The target is ribose 5-phosphate isomerase from Clostridiaceae, or possibly one domain of it. Its site is mostly helical, with a mix of hydrophobic, polar and charged side chains, and the binder is a nanobody.

Target sequence: MKRYFNDKEKVYSKIINMLCKYQGLSKKELLSILKDESCRYLFFLLVNKYECYDLDILKRDFPSVNKNNMKNNIKKAKEKLLLNKHIRDMYFEAEEVIDRAK

Starting nanobody: QVQLQESGGGLVQAGGSLRLSCTTSGFDFELHWMSWFRQAPGEEREFVGEISRRGTSTRYADSVKGRFTISRDNAKNTFYLQMNSLKTEDTAVYYCARKLLLAGLRTSPRFYSPWGQGTQVTVSS

Co-folded model of the target and the binder:
Amino acid sequence: MKRYFNDKEKVYSKIINMLCKYQGLSKKELLSILKDESCRYLFFLLVNKYECYDLDILKRDFPSVNKNNMKNNIKKAKEKLLLNKHIRDMYFEAEEVIDRAK
Amino acid sequence: QVQLQESGGGLVQAGGSLRLSCTTSGFDFELHWMSWFRQAPGEEREFVGEISRRGTSTRYADSVKGRFTISRDNAKNTFYLQMNSLKTEDTAVYYCARKLLLAGLRTSPRFYSPWGQGTQVTVSS
């Protein structure tokens, strides 16, 4: 259990670091962009894909996340992907950036 | 170092055409969505249009739809704005910009970095 939690936290940090490095952003700047709801839903979907979508990990950076809204956040993100080709294309670009990371 | 450089601006009569280019370096151009913006005097930068990394998807502001076409050549790290049926209200400095990852459908300038220096397009009546 503790090993799996540490692995999730390391994967989360890697996602953050890769997104910052790829775009030339600080973490503060990235989190500012993720204040936008649409951007944040796509980020949560990405975090969910890499199996680190976890309340204890996320609430440090996203204080509004709680047990009651976590499932709905992912549902809304998946709906956006299904309904909009531009969003799908951009989301898959993000997956490709993370998959290239070592 | 990431660099974007616009070219192809100039003076053209209404009804005419121009083709702008944005040449890029310092990043994996083929992995990024790219966008054109414009700014008229006294106004804020406004979204003109954008193109997906493979060029299979484009989106345009309503004011230019049907008249402007964005294309890209990933082998040359360059993308283009073909402007047809130009109007005097198209007069502006045109900027290229790289869209930030995960910005989705947002077109506010804060979701784009970096920006080119701009090229002036002037449409005379």

Residues are numbered sequentially along each chain, without an antibody numbering scheme. All structures and outcomes here come from computational prediction, not from measurement. Each round makes one or more swaps in the current lead, the best design so far.

## Round 1

What does L31F/R53Y/S57R/F111N do to the starting nanobody?

It is predicted to diminish binding sharply. Originally, binder Leu31 rests against target Tyr22 and Arg100, Arg53 forms a salt bridge with target Glu96, Ser57 hydrogen-bonds to target His86, and Phe111 covers target Ile33, Asp36 and Cys39. The variant cannot be placed reliably. Losing a charge pair and an aromatic contact may matter, but no single swap can be blamed.

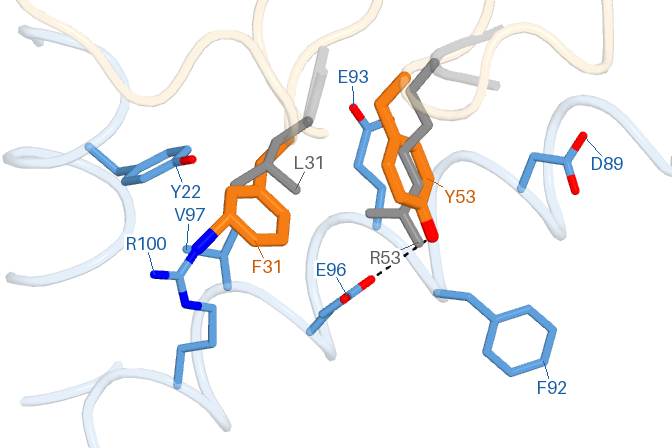
L31F/R53Y near target Tyr22, Glu93, Glu96 and Arg100, with old side chains gray, new ones orange and target residues blue. Only one of the repeated predictions is pictured each time, with dashes for its possible hydrogen bonds; the text counts only contacts that most of the models share.

## Round 2

How does T58H, in CDR2, fare?

Predicted binding is essentially unchanged, so the swap is dropped. Binder Thr58 only grazes target His86, whereas His58 makes a backbone hydrogen bond to it. Neighboring Ser57 trades its own bond to target His86 for bonds to Lys85 and Asp89, a polar rearrangement with no evident net benefit.

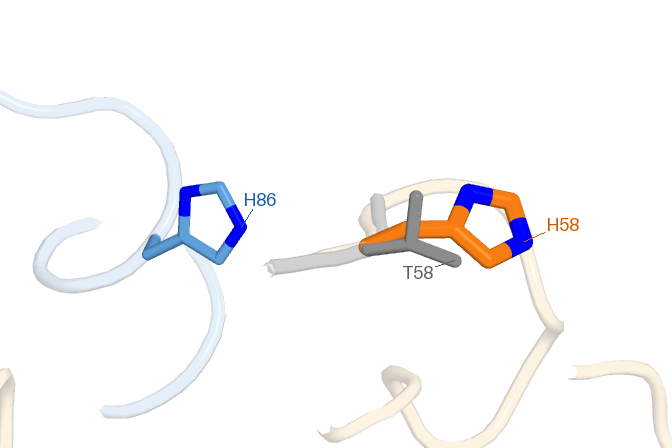
T58H beside target His86.

## Round 3

What follows from L105Y, in CDR3?

The swap is predicted to diminish binding. Binder Leu105 lies against target Asn84, His86 and Ile87. Tyrosine keeps these contacts and adds a hydrogen bond to Asn84, while binder Ser57 loses its bond to target His86. The new bond may not repay the cost of fitting a larger, more polar ring.

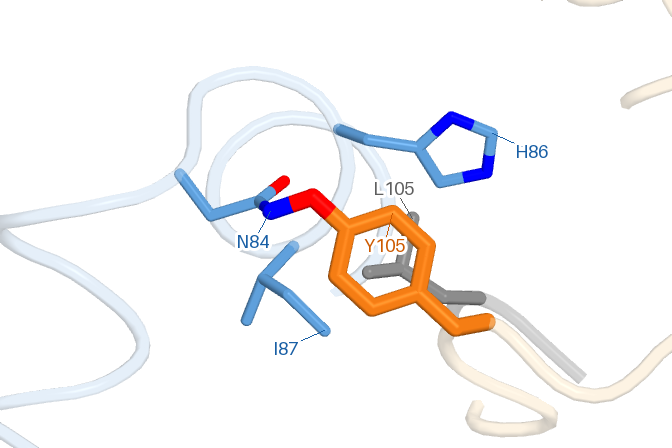
L105Y with target Asn84, His86 and Ile87.

## Round 4

How does the interface respond to L102F?

Diminished binding is predicted. Binder Leu102, in CDR3, sits among hydrophobic target residues Leu42, Phe43 and Ala94. Phenylalanine also reaches target Leu19, Leu34 and Cys39, but adjacent binder Leu101 leaves target Val97 and meets Tyr22. The ring may push the loop out of a better fit despite touching more of the target.

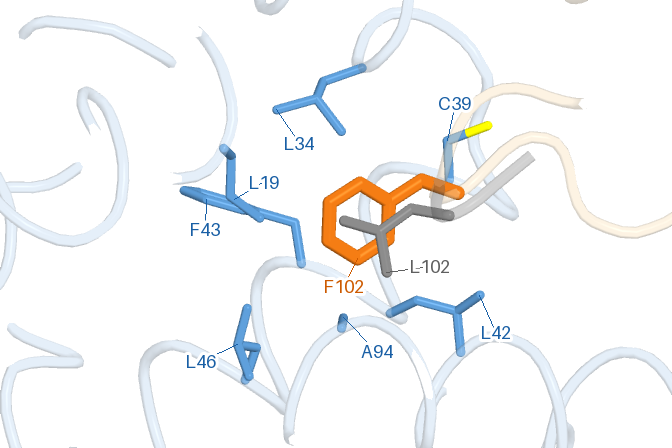
L102F among target Leu19, Leu34, Cys39, Leu42, Phe43 and Ala94.

## Round 5

What happens with R53H/K99L/L100Q/L101Q?

Together these swaps are predicted to diminish binding greatly. In the current lead, Lys99 touches target Met90, Leu100 meets target Gln23 and Ile33, and Leu101 meets target Gln23, Glu93 and Val97. No dependable complex emerges for the variant. Polar glutamines may suit this packing poorly, although their effect cannot be separated from the loss of binder Arg53 and Lys99.

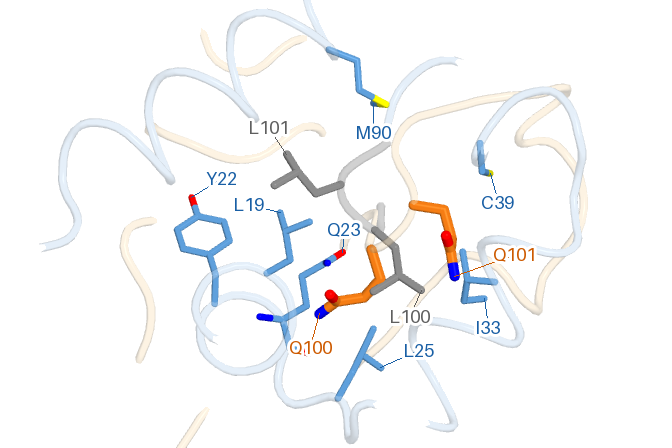
L100Q/L101Q laid onto the earlier design's pose, near target Tyr22, Gln23, Ile33 and Met90.

## Round 6

What is the effect of L31I/L100T/L101I/L105F?

The set is predicted to diminish binding severely. Every swap removes a binder leucine that lies against the target, one in CDR1 and the rest in CDR3, and the variant's position is uncertain. Isoleucine and threonine branch closer to the backbone and phenylalanine is bulkier, so the combined change in shape may spoil the fit.

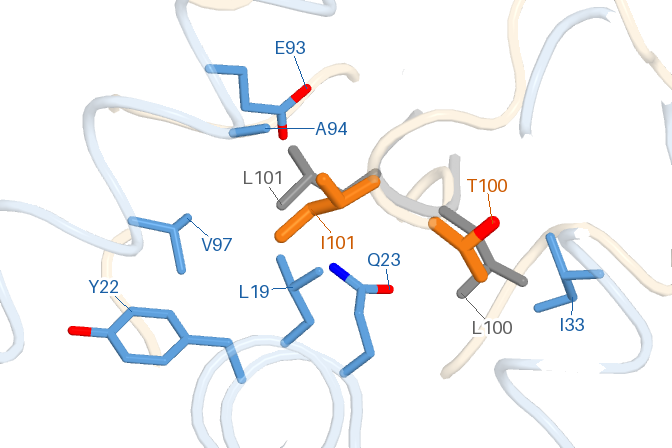
L100T/L101I with target Tyr22, Gln23, Ile33 and Val97.

## Round 7

How does R98A/L101K/G104M/R106H, all within CDR3, compare with the current lead?

Predicted binding is greatly diminished. Binder Arg98 and Gly104 have only glancing contacts beforehand, while Leu101 lies against target Val97 and Arg106 pairs with target Asp36. The variant has no trustworthy placement. A charge at a hydrophobic contact, bulk in place of glycine or loss of the salt bridge could each contribute.

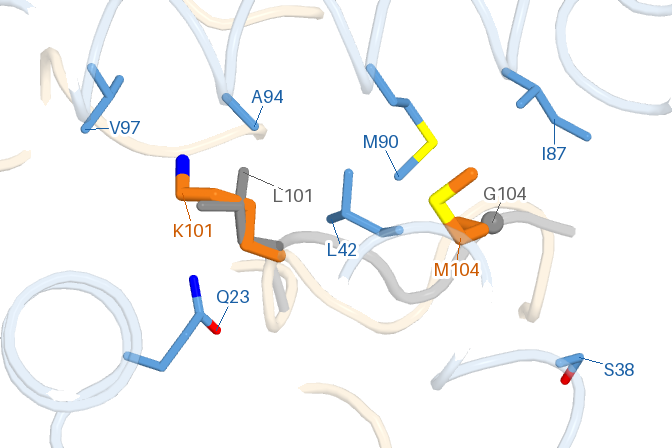
L101K/G104M near target Gln23, Leu42, Ile87, Met90 and Val97.

## Round 8

What does F111V do?

This swap is predicted to diminish binding. Binder Phe111, in CDR3, spans target Ile33, Asp36 and Cys39, whereas valine scarcely reaches Ile33. Binder Arg98 gains contact with target Gln23, but that apparently does not replace the broad surface of the ring.

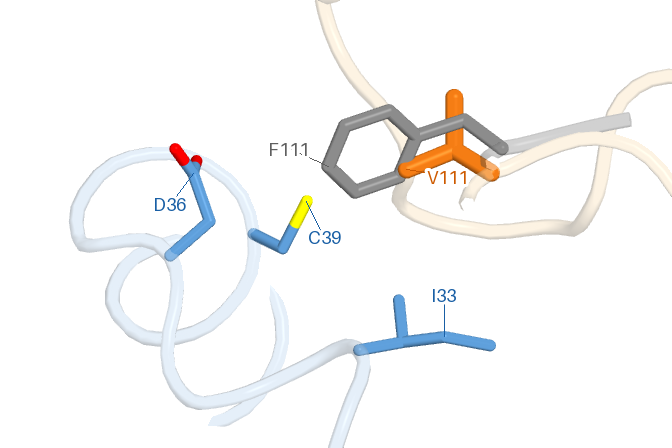
F111V beside target Ile33, Asp36 and Cys39.

## Round 9

How does L101I behave on its own?

It leaves predicted binding about the same and is not kept. Isoleucine preserves the backbone hydrogen bond to target Gln23 and the packing against Gln23 and Val97, exchanging target Glu93 for Leu19 and Ala94. A similar aliphatic residue thus seems tolerated, and this swap alone does not explain round 6.

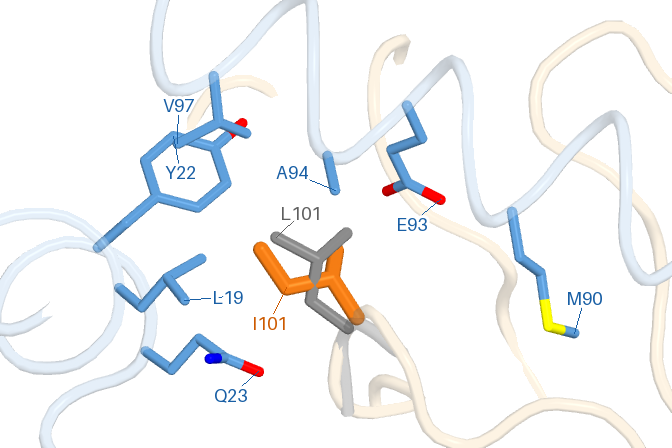
L101I among target Leu19, Gln23, Glu93, Ala94 and Val97.

## Round 10

What comes of E50Y/S57L/R98Y/L105S?

The combination is predicted to diminish binding steeply. Binder Glu50, Ser57 and Leu105 all border target His86, while Arg98 skims target Tyr22 and Gln23. With no reliable structure for the variant, the cause stays open. Leucine lacks serine's hydrogen-bonding hydroxyl, serine lacks leucine's hydrophobic surface, and the tyrosines may crowd their neighbors.

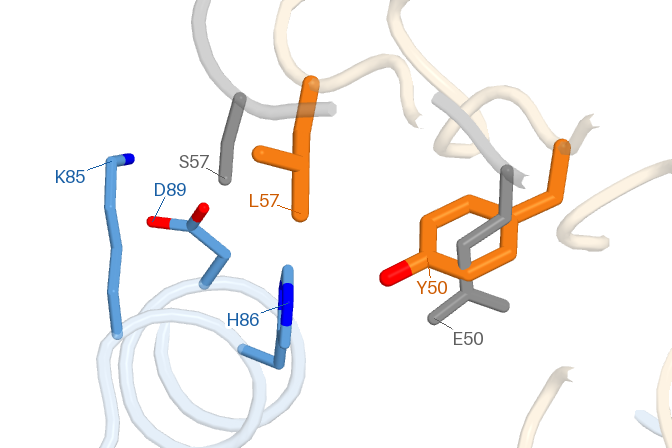
E50Y/S57L near target Lys85, His86 and Asp89.

## Round 11

Where does L31V/R53G/L101V/R106L leave the design?

Little change in binding is predicted, and the starting nanobody remains the current lead. The replaced arginines' salt bridges to target Glu96 and Asp36 disappear, but binder Arg54 now pairs with target Glu96, and binder Glu30 with target Arg100. Gly53 bonds through its backbone to target Glu93, and Leu106 still touches target Asp36. Binder Val31 shifts from target Tyr22 toward Glu96 and Val97, while binder Val101 packs less but keeps its backbone bond to target Gln23. Gains and losses plausibly cancel.

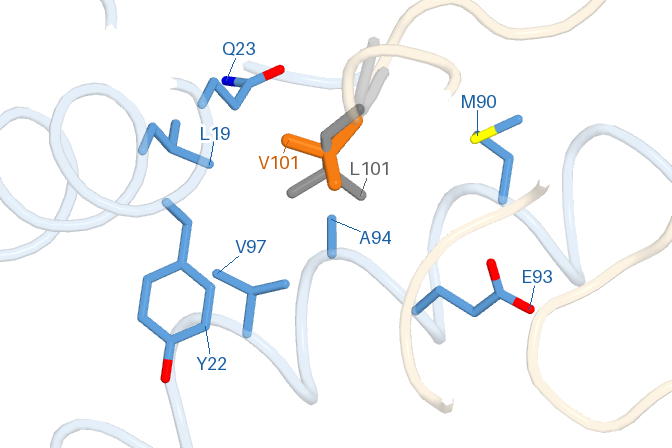
L101V with target Gln23, Glu93 and Val97.

## Round 12

What difference, if any, does D28E make in CDR1?

It is predicted to boost binding, and this variant becomes the current lead. Binder Asp28 hardly reaches target Arg100, whereas Glu28 forms a salt bridge with it, although binder Leu31 loses contact with that arginine. Glutamate's extra methylene probably brings the same negative charge within pairing distance.

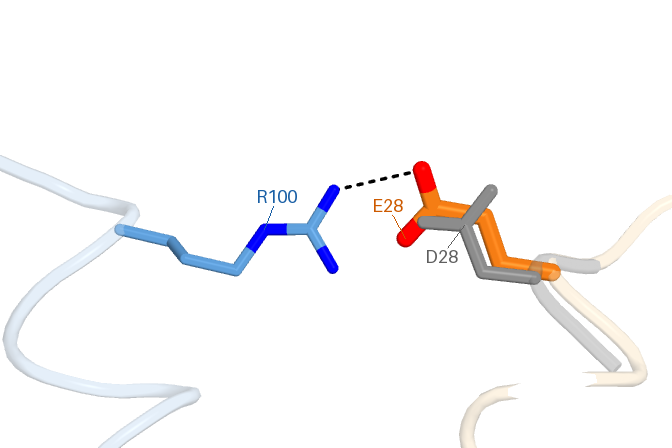
D28E beside target Arg100.

## Round 13

With Glu28 in place, how does H32W/R98M/L101H/G104V fare?

Binding is predicted to diminish drastically. In the current lead, His32 leans on target Tyr22, Arg98 hydrogen-bonds to the backbone of target Gln23, and Leu101 contacts target Tyr22, Gln23, Ala94 and Val97. The variant finds no convincing placement. A polar ring replacing binder Leu101, or bulk replacing Gly104, may be responsible, but neither is tested alone.

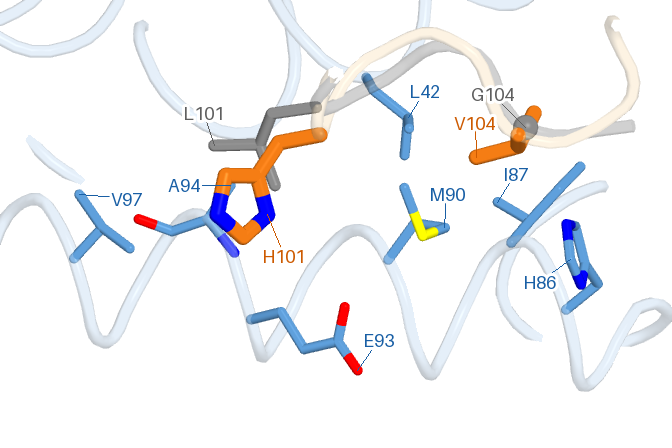
L101H/G104V near target His86, Ile87, Met90, Ala94 and Val97.

## Round 14

What is the result of W33H, in CDR1?

The swap is predicted to diminish binding and is set aside. Binder Trp33 covers target His86, Met90 and Glu93 and hydrogen-bonds to Glu93. Histidine keeps these partners, touches target Asp89, and adds bonds to His86 and, through its backbone, Glu93. However, binder Arg53 loses a salt bridge to target Glu93, and binder Leu31 moves off target Tyr22. With other contacts gained around target Arg100, the contacts do not clearly explain the result.

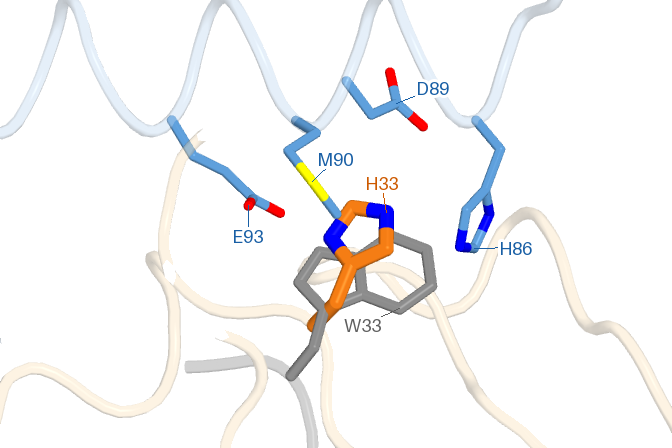
W33H with target His86, Asp89, Met90 and Glu93.

## Round 15

What happens next door, with H32F?

A boost in binding is predicted, so Phe32 joins Glu28 in the current lead. Binder His32 rests against target Tyr22, while phenylalanine also meets Gln23. Binder Leu31 regains target Arg100 and binder Arg98 settles against target Gln23, though Arg53 loses its bridge to target Glu93. A nonpolar ring probably complements the tyrosine better.

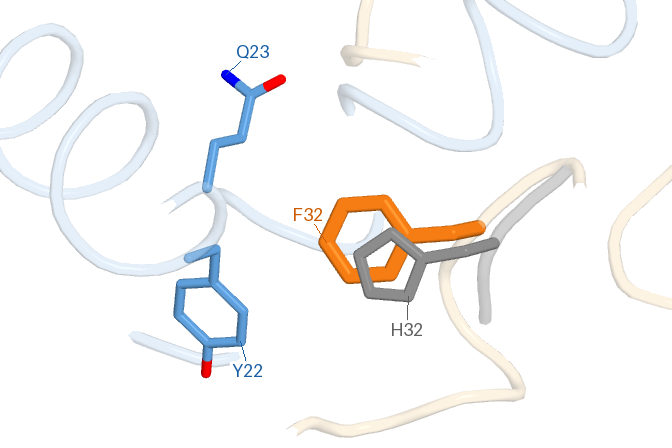
H32F beside target Tyr22 and Gln23.

## Round 16

How does W33H/R53N/T56S/R106K affect the current lead?

The set is predicted to boost binding and is kept. Compared with tryptophan, binder His33 again adds hydrogen bonds to target His86 and Glu93. Asn53 gives up arginine's bridge to target Glu96 but bonds through its backbone to Glu93, and binder Lys106 preserves the bridge to target Asp36. Where binder Thr56 had no steady contact, Ser56 hydrogen-bonds to target Asp89, as binder Ser52 now does.

Since W33H alone is unfavorable in round 14, its effect may depend on this polar network or on binder Phe32, or the other swaps may outweigh it. None can take individual credit.

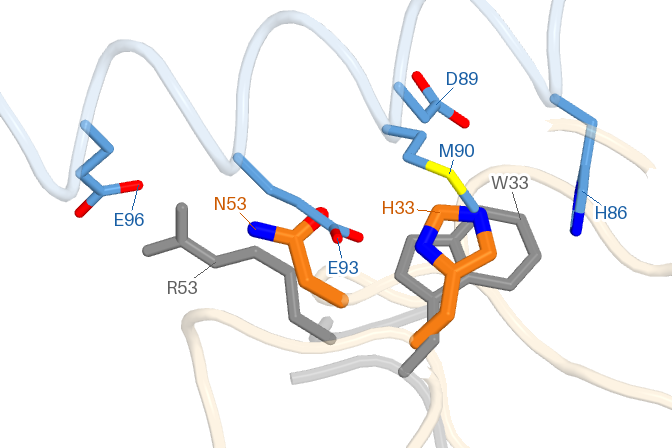
W33H/R53N with target His86, Asp89, Met90, Glu93 and Glu96.

## The resulting design

The best design overall carries D28E/H32F/W33H/R53N/T56S/R106K, which together are predicted to boost binding greatly over the start.

Final nanobody: QVQLQESGGGLVQAGGSLRLSCTTSGFEFELFHMSWFRQAPGEEREFVGEISNRGSSTRYADSVKGRFTISRDNAKNTFYLQMNSLKTEDTAVYYCARKLLLAGLKTSPRFYSPWGQGTQVTVSS

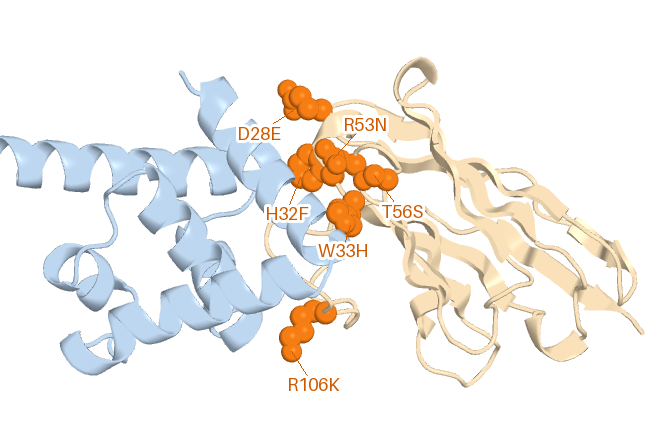
The whole final complex, with the target pale blue, the binder pale orange and side chains that differ from the start as orange spheres.

## What this target wants

In CDR3, the predictions favor aliphatic packing: Leu100 against target Ile33, Leu101 against target Gln23 and Val97, Leu102 against target Leu42, Phe43 and Ala94, and Leu105 against target Ile87. Binder position 101 also accepts isoleucine. Phenylalanine is favored at binder position 32, beside target Tyr22, and at binder position 111, over target Ile33 and Cys39.

Around this core, the best model uses binder His33, Asn53 and CDR2 serines to hydrogen-bond with target His86, Asp89 and Glu93. Binder Glu30, Arg54 and Lys106 pair with target Arg100, Glu96 and Asp36, respectively. Glutamate is favored over aspartate at binder position 28, although in the final complex it rests against target Tyr22 instead of pairing with Arg100.

On the binder, the predictions argue against phenylalanine at 102, tyrosine at 105, valine at 111 and W33H without its accompanying swaps. They also disfavor every tested combination that puts a polar or charged residue at 101 or enlarges Gly104, though those changes are never isolated.